Side-chain swaps in a minibinder against an MmcQ-like protein

The binder covers a patch of strands and loops on an MmcQ-like protein from the Bacteroidota/Chlorobiota group, a surface that mixes aromatic and aliphatic side chains with basic ones. All structures and binding effects here are computational predictions, with no experimental measurement behind them.

Target sequence: MTLEDLRRFALSLPDTSEDMPFGPDILALRLHGKIFMLINLDVMPLRINLKCNPTRAVELRALYPQVTPGWHMNKKHWNSVTELELLPRGLVRSLICHSYNCVLSSLPMKERKSLYPVEESYTGGKSW

Starting binder, 64 residues: MKEEEIIEYFKKELGEEADFVQEKVNEGIKSVEDVKEFLENDGDVFFDDETIAELKKALKEVLQ

Folding the sequences together gives this model.
């Protein structure tokens, strides 16, 4: 996935926005003010940073060398993902959706409004 | 903890965890309400669970 692919997919999810709150090298994708994806723009290959269930995060890190503990971030709840071209495209999309859903579940009831979790399916035969 | 001590603790911990963001974030932190808002929005991006718990405990004591 390219940067544009990542942006378009993330912004297609309900009630999302993007900004650059930490300077020109980091793009933030937010759900109701909370970050669900950070993209490091100053590195090649791109690094994306996604929230993840802690048990699932450890499992992903064991399966994929491209998935590591969050770089300069909370390492229990956040993964860094790089070399996206070496991962199945469906997997990267499912990880983005999972992060969105993690953030959605963390919102106060008032802020959730009528939003529902998005589908996280990855058709590669793994349940994640 | 007093309000100013909470703000100083926040800034110290942010600088230790995520120094690349601290300058931009700290410019927006003028009160304990700003610390509370940051924790609610972005706290678990940068801080470990212990730091979040300490800040929440301190905020509870001074905000209500």
């Amino acid at each position: 996935m390219t940067l544009e692919d990542l942006r378009r997919f993330a912004l297609s999810l309900p009630d999302t926005s993007e900004d650059m709150p930490f300077g020109p090298d980091i793009l933030a994708l937010r759900l109701h003010g909370k970050i669900f994806m950070l993209i490091n723009l100053d590195v090649m290959p791109l690094r994306i940073n996604l929230k993840c269930n802690p048990t699932r995060a450890v499992e992903l890190r064991a399966l994929y060398p491209q998935v590591t503990p969050g770089w300069h971030m909370n390492k229990k709840h956040w993964n860094s993902v790089t070399e996206l071209e070496l991962l199945p495209r469906g997997l990267v999309r499912s990880l983005i959706c999972h992060s969105y859903n993690c953030v959605l579940s963390s919102l106060p009831m008032k802020e959730r409004k009528s939003l529902y979790p998005v589908e996280e399916s990855y058709t590669g035969g793994k349940s994640w | 903890m007093k309000e100013e001590e909470i703000i100083e603790y926040f800034k110290k911990e942010l600088g230790e965890e995520a120094d690349f963001v601290q300058e931009k974030v700290n410019e927006g932190i003028k009160s304990v309400e700003d610390v509370k808002e940051f924790l609610e929005n972005d706290g678990d991006v940068f801080f470990d669970d212990e730091t979040i718990a300490e800040l929440k405990k301190a905020l509870k004591e001074v905000l209500q």

At the start, binder helix 2 lays V21, K24 and V25 against target F22, and F20 against target I26 and H72. Helix 3 adds F46 at target F22 and V45 at target W78. Binder D42, D44 and D49 form salt bridges with target R30, K51 and K76, respectively. Each trial is compared with the working design, the best binder so far. Residues belong to the binder unless marked as the target's.

1. F20->L/E40->K leaves predicted binding essentially unchanged. In helix 2, leucine gives up the ring's contacts with target I26 and H72. In helix 3, K40 only grazes target K34, where E40 makes a backbone hydrogen bond, and the salt bridge from D49 to target K76 also goes. These contacts seem dispensable here, and the starting binder remains the working design.

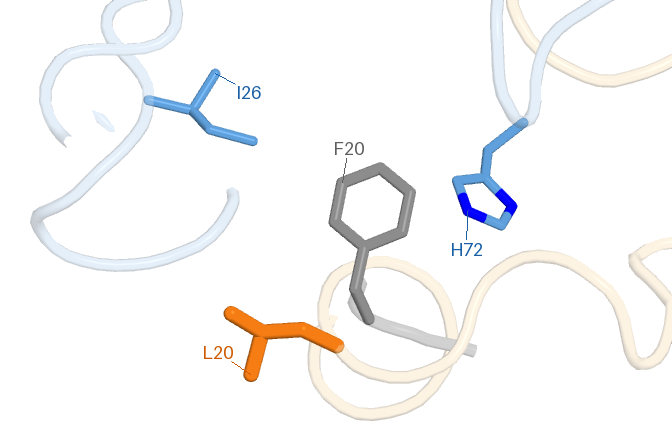
F20->L beside target I26 and H72, with the old side chain gray, the new one orange and target residues blue. These views use one predicted model apiece and draw its polar contacts as dashes; the text follows the consensus of the predictions, so the two can differ.

2. F20->L alone has a neutral predicted effect. The smaller side chain again finds no lasting partner, while neighboring V21 picks up target I26. That replacement hydrophobic contact may offset the missing ring. F20 stays.

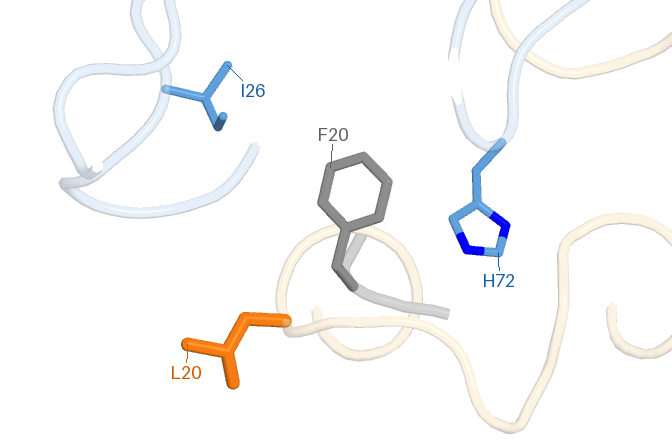
F20->L with target I26 and H72.

3. F46->N is predicted to impair binding. In the working design, this helix 3 ring rests against target F22; with asparagine, the binder cannot be placed reliably. A small polar amide is probably a poor substitute in an aromatic contact, and F46 is retained.

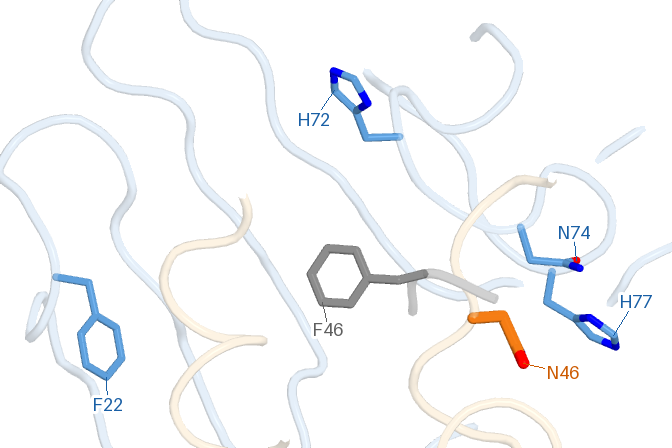
F46->N with target F22, H72, N74 and H77.

4. With F46->D/F47->Y, predicted binding is sharply reduced. Beforehand, F46 meets target F22 and the backbone of loop residue F47 hydrogen-bonds to target N74; afterward, the binding geometry is uncertain. A charge beside a nonpolar ring is a plausible cost, in line with trial 3, but the tyrosine's share cannot be separated. Both swaps are dropped.

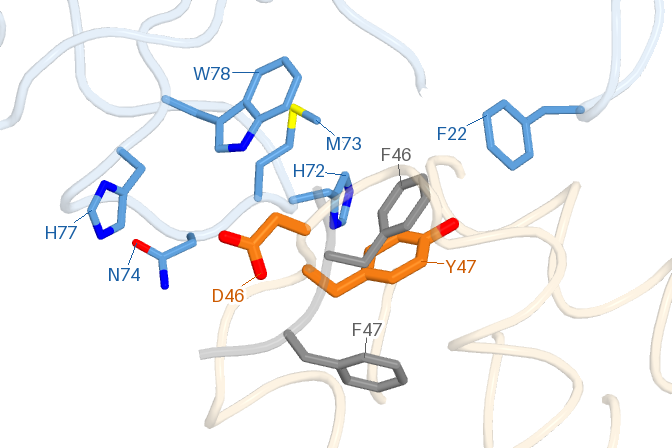
F46->D/F47->Y with target F22, H72, M73, N74, H77 and W78.

5. D48->F makes little difference to predicted binding. Aspartate and phenylalanine alike only brush target N74 from this loop position, so the ring seems to have little to cover. Elsewhere, F20 reaches target W71 and D49 gains a hydrogen bond to target N74, without net benefit. D48 stays.

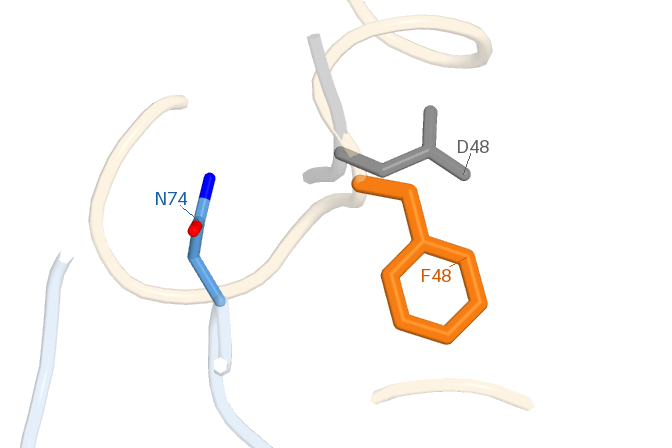
D48->F beside target N74.

6. After F20->M/K24->R, the modelled interaction is about as strong as before. Methionine loses the ring's contacts with target I26 and H72 and merely skims target D25. Arginine keeps lysine's contact with target F22 and extends to target G23. A loss and a gain along helix 2 may cancel, or both may be minor; neither swap is kept.

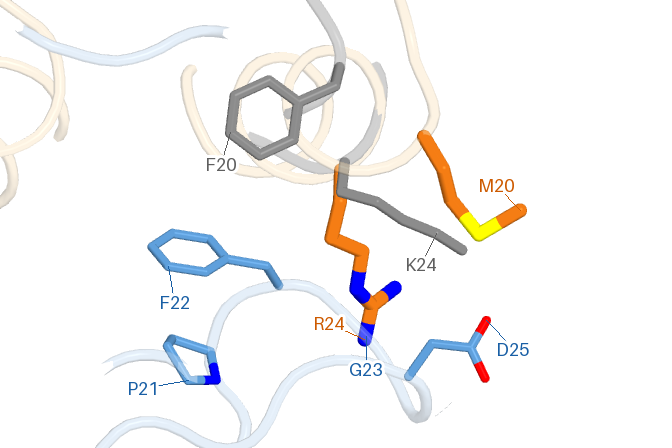
F20->M/K24->R with target P21, F22, G23 and D25, the old binder overlaid on the new pose.

7. F47->L is expected neither to help nor to hurt. The hydrogen bond to target N74 survives, as is reasonable for a bond made by the main chain. F20 gains contact with target W71, while E40 loses its backbone bond to target K34. The working design keeps F47.

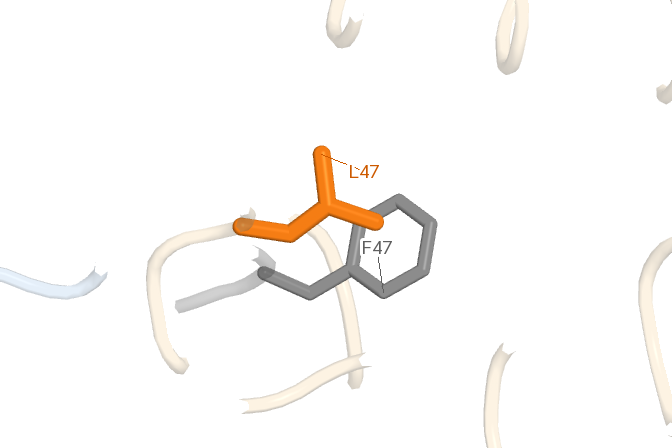
F47->L, with no target residue near enough to be drawn.

8. For D42->N/F47->H, predicted binding is about unchanged. Neutralizing D42 in helix 3 removes its salt bridge to target R30 and leaves only glancing contact with target I35 and F22. H47 preserves the backbone bond to target N74. New backbone bonds from E17 and A18 to target H72 may compensate for the lost charge pair. The swaps are not carried forward.

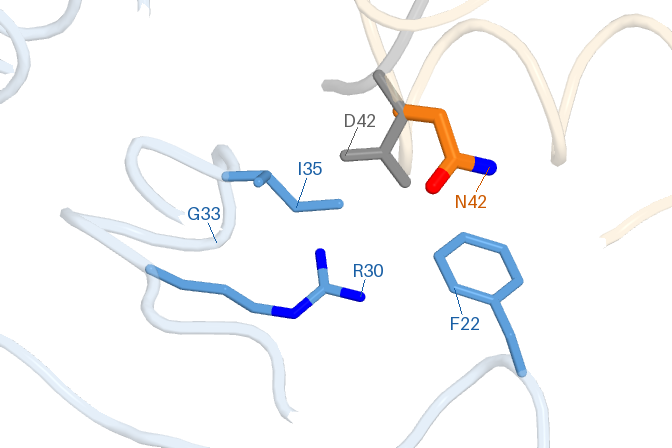
D42->N with target F22, R30, G33 and I35.

9. E17->D has no appreciable predicted effect. Shortening this helix 1 acid ends its faint contact with target H72. That histidine now meets A18 and Q22 in place of F20, V21 reaches target I26, and D49 loses its salt bridge to target K76. The contacts appear to shuffle without adding up to a gain, so the starting binder stands.

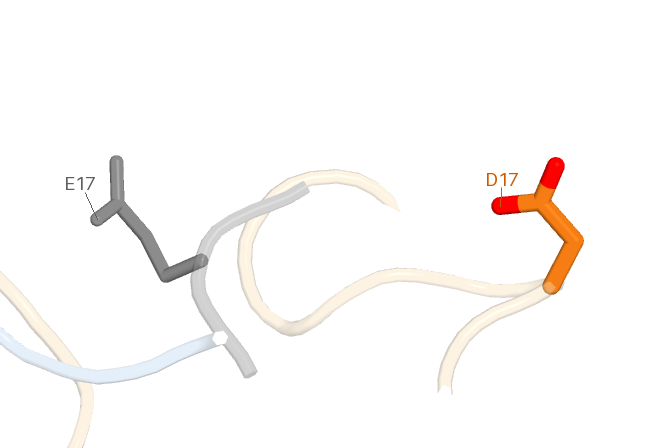
E17->D, the old binder overlaid on the new pose, with no target residue close enough to show.

10. E17->M/K24->Y is predicted to improve binding. Tyrosine spreads across target F22 and G23, where lysine meets only the former, and a flat ring is a reasonable match for such an uncharged loop. Methionine, like glutamate before it, hardly reaches target H72. F20 adds target W71, and E40 loses its backbone bond to target K34. This trial cannot apportion the gain, and both swaps enter the working design.

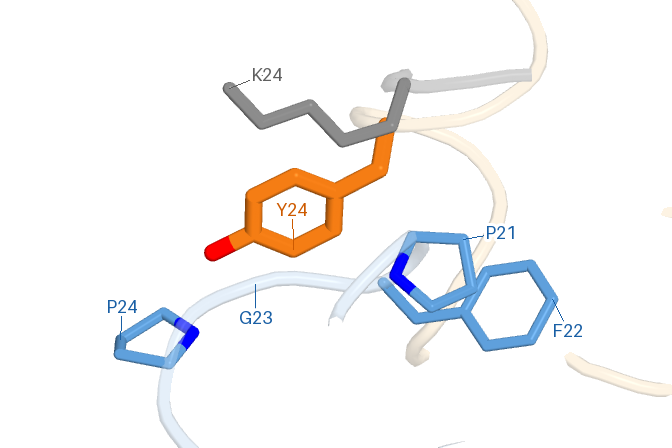
K24->Y with target P21, F22, G23 and P24.

11. Y24->K, which restores lysine while keeping M17, leaves predicted binding about level. Contact with target G23 disappears and contact with target F22 persists. The ring therefore seems unnecessary for the preceding gain, which points toward M17, although its sparse contacts do not explain why. Y24 stays.

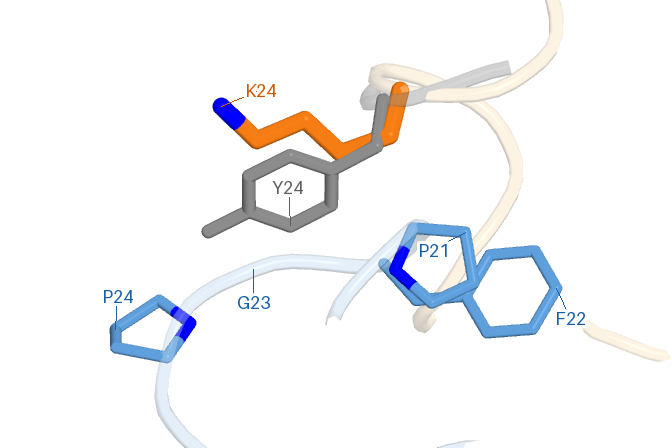
Y24->K with target P21, F22, G23 and P24.

12. The predicted effect of A18->M/F46->Y is negative. Loop residue A18 lies at the edge of target H72 and F46 leans on target F22, but the variant has no dependable placement for comparison. The added hydroxyl may be unwelcome in a nonpolar site, consistent with the other polar replacements of F46, though the bulk of M18 could also be responsible. Neither is adopted.

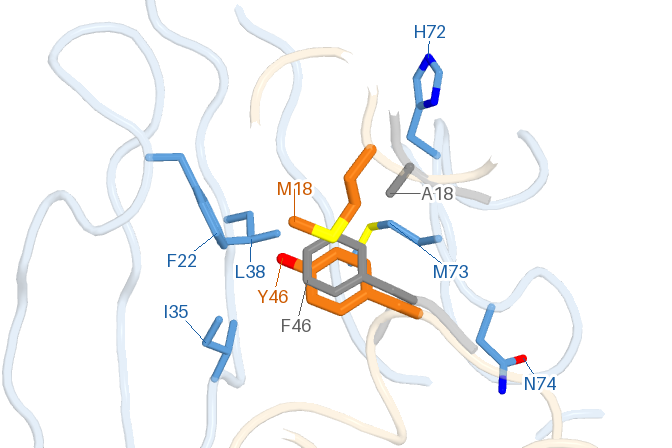
A18->M/F46->Y with target F22, I35, L38, H72, M73 and N74.

13. With V45->M, the modelled interaction gets weaker. From helix 3, valine fits against target I35 and W78 and makes a main-chain hydrogen bond with target N74. Methionine keeps these and adds target L38 and M73, but D44 loses its backbone bond to target W78 and D49 its hydrogen bond to target H77. The longer side chain may gain its reach by unsettling nearby polar contacts. V45 remains.

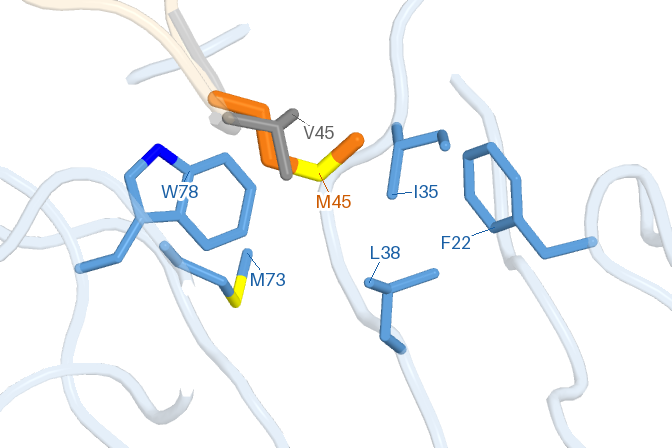
V45->M with target F22, I35, L38, M73 and W78.

14. D44->Q is expected to help binding. This helix 3 position trades its salt bridge with target K51 for hydrogen bonds to target K51, target W78 and the backbone of target I35. It also lies against the tryptophan and keeps its backbone bond there. A longer, neutral side chain that both donates and accepts hydrogen bonds may suit these strands better. Meanwhile, M17 settles against target H72 and M73, and E40 regains its bond to target K34. Q44 joins the working design.

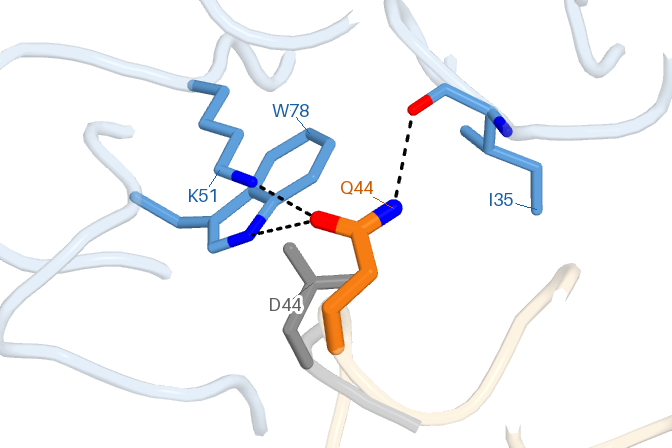
D44->Q with target I35, K51 and W78.

15. With N41->Y, predicted binding is improved. Both residues sit against target G33 from helix 3, and the only other contact change is the loss of the E40 backbone bond to target K34, so the contacts do not account for the gain. Possibly a broad ring covers the exposed glycine backbone more fully. Y41 is carried forward.

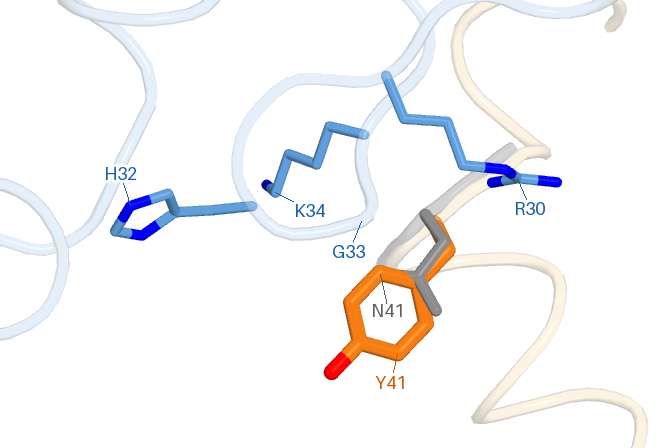
N41->Y with target R30, H32, G33 and K34.

16. E40->V/F47->K has a strongly negative predicted effect. In the working design, E40 is in marginal contact with target K34 and the F47 backbone bonds to target N74; the variant yields no trustworthy arrangement. Removing an acid and adding a base may be costly against this lysine-rich surface, or the loop may need its ring. The two swaps are not separated, and both are discarded.

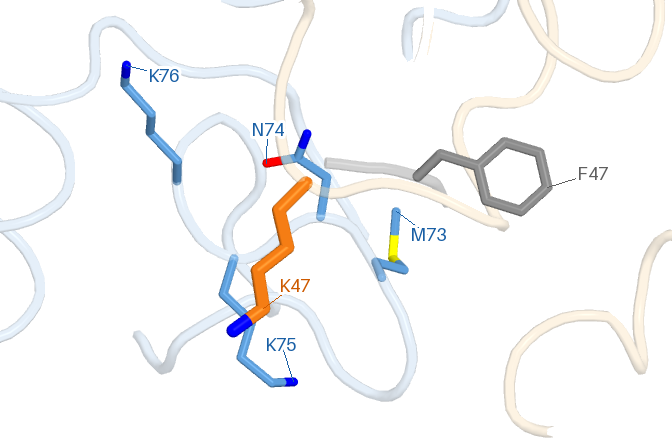
F47->K with target M73, N74, K75 and K76, the variant overlaid on the earlier design's pose.

17. M17->Q/F20->H makes the modelled interaction stronger. Glutamine loses methionine's backbone bond to target H72 and only skirts target H72 and M73. Histidine keeps a ring against target W71 and H72 but lets go of target I26. Since both sites shed contacts, the benefit may arise elsewhere: F46 reaches target L38, D49 bonds to target N74 and E40 recovers target K34, although Q44 loses its bond to target I35. The pair enters the working design, with neither swap credited alone.

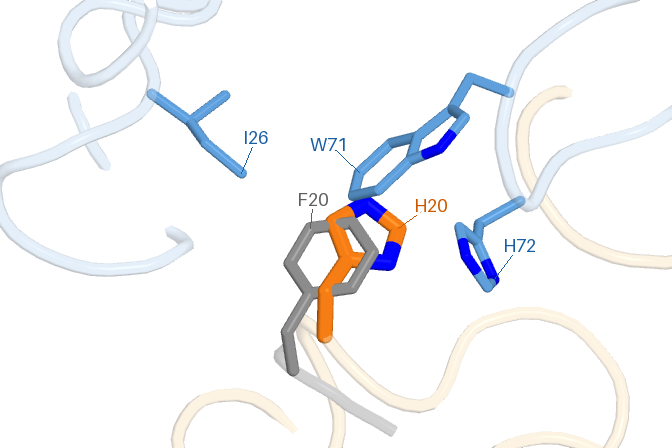
F20->H with target I26, W71 and H72.

18. F47->L is predicted to impair binding severely. The working design has the backbone bond to target N74, whereas the variant's position is too uncertain to assign contacts. The same swap is neutral in trial 7, so its cost appears to depend on the surrounding sequence. The ring may now support the binder's loop, but the contacts do not establish this. F47 stays.

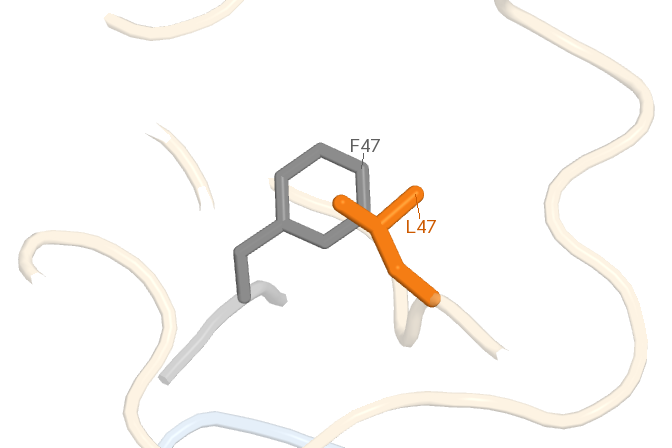
F47->L, the variant overlaid on the earlier design's pose, with no target residue within drawing range.

The best design overall comes from trial 17 and carries E17->Q/F20->H/K24->Y/N41->Y/D44->Q. Its predicted binding is greatly improved over the start, and its interface is modelled with confidence.

Final binder: MKEEEIIEYFKKELGEQADHVQEYVNEGIKSVEDVKEFLEYDGQVFFDDETIAELKKALKEVLQ

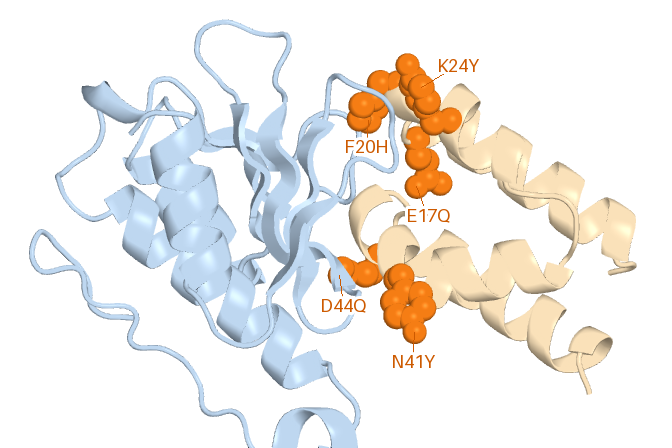
The final complex, with the target pale blue, the binder pale orange and side chains that differ from the start as orange spheres.

The predictions favor a binder that surrounds target F22 with nonpolar surface, supplied by V21, Y24, V25 and F46. Phenylalanine is preferred at 46, while position 24 also accepts lysine. Compact valine at 45 suits target I35, M73 and W78, and the backbones of residues 45 and 47 hold target N74.

Around this core, the clearest individual gains in predicted binding come from tyrosine at 41, over target G33, and glutamine at 44, beside target W78. Q17 and H20 are favored as a pair near target H72. Acids at 42 and 49 complement target R30 and K76, though each salt bridge is lost in some variant without a net predicted penalty.

The predictions argue against polar or charged residues at 46 and against methionine at 45, despite its wider contacts. They also favor keeping phenylalanine at 47, where replacements can be tolerated in the starting binder but both variants of the later designs fare much worse.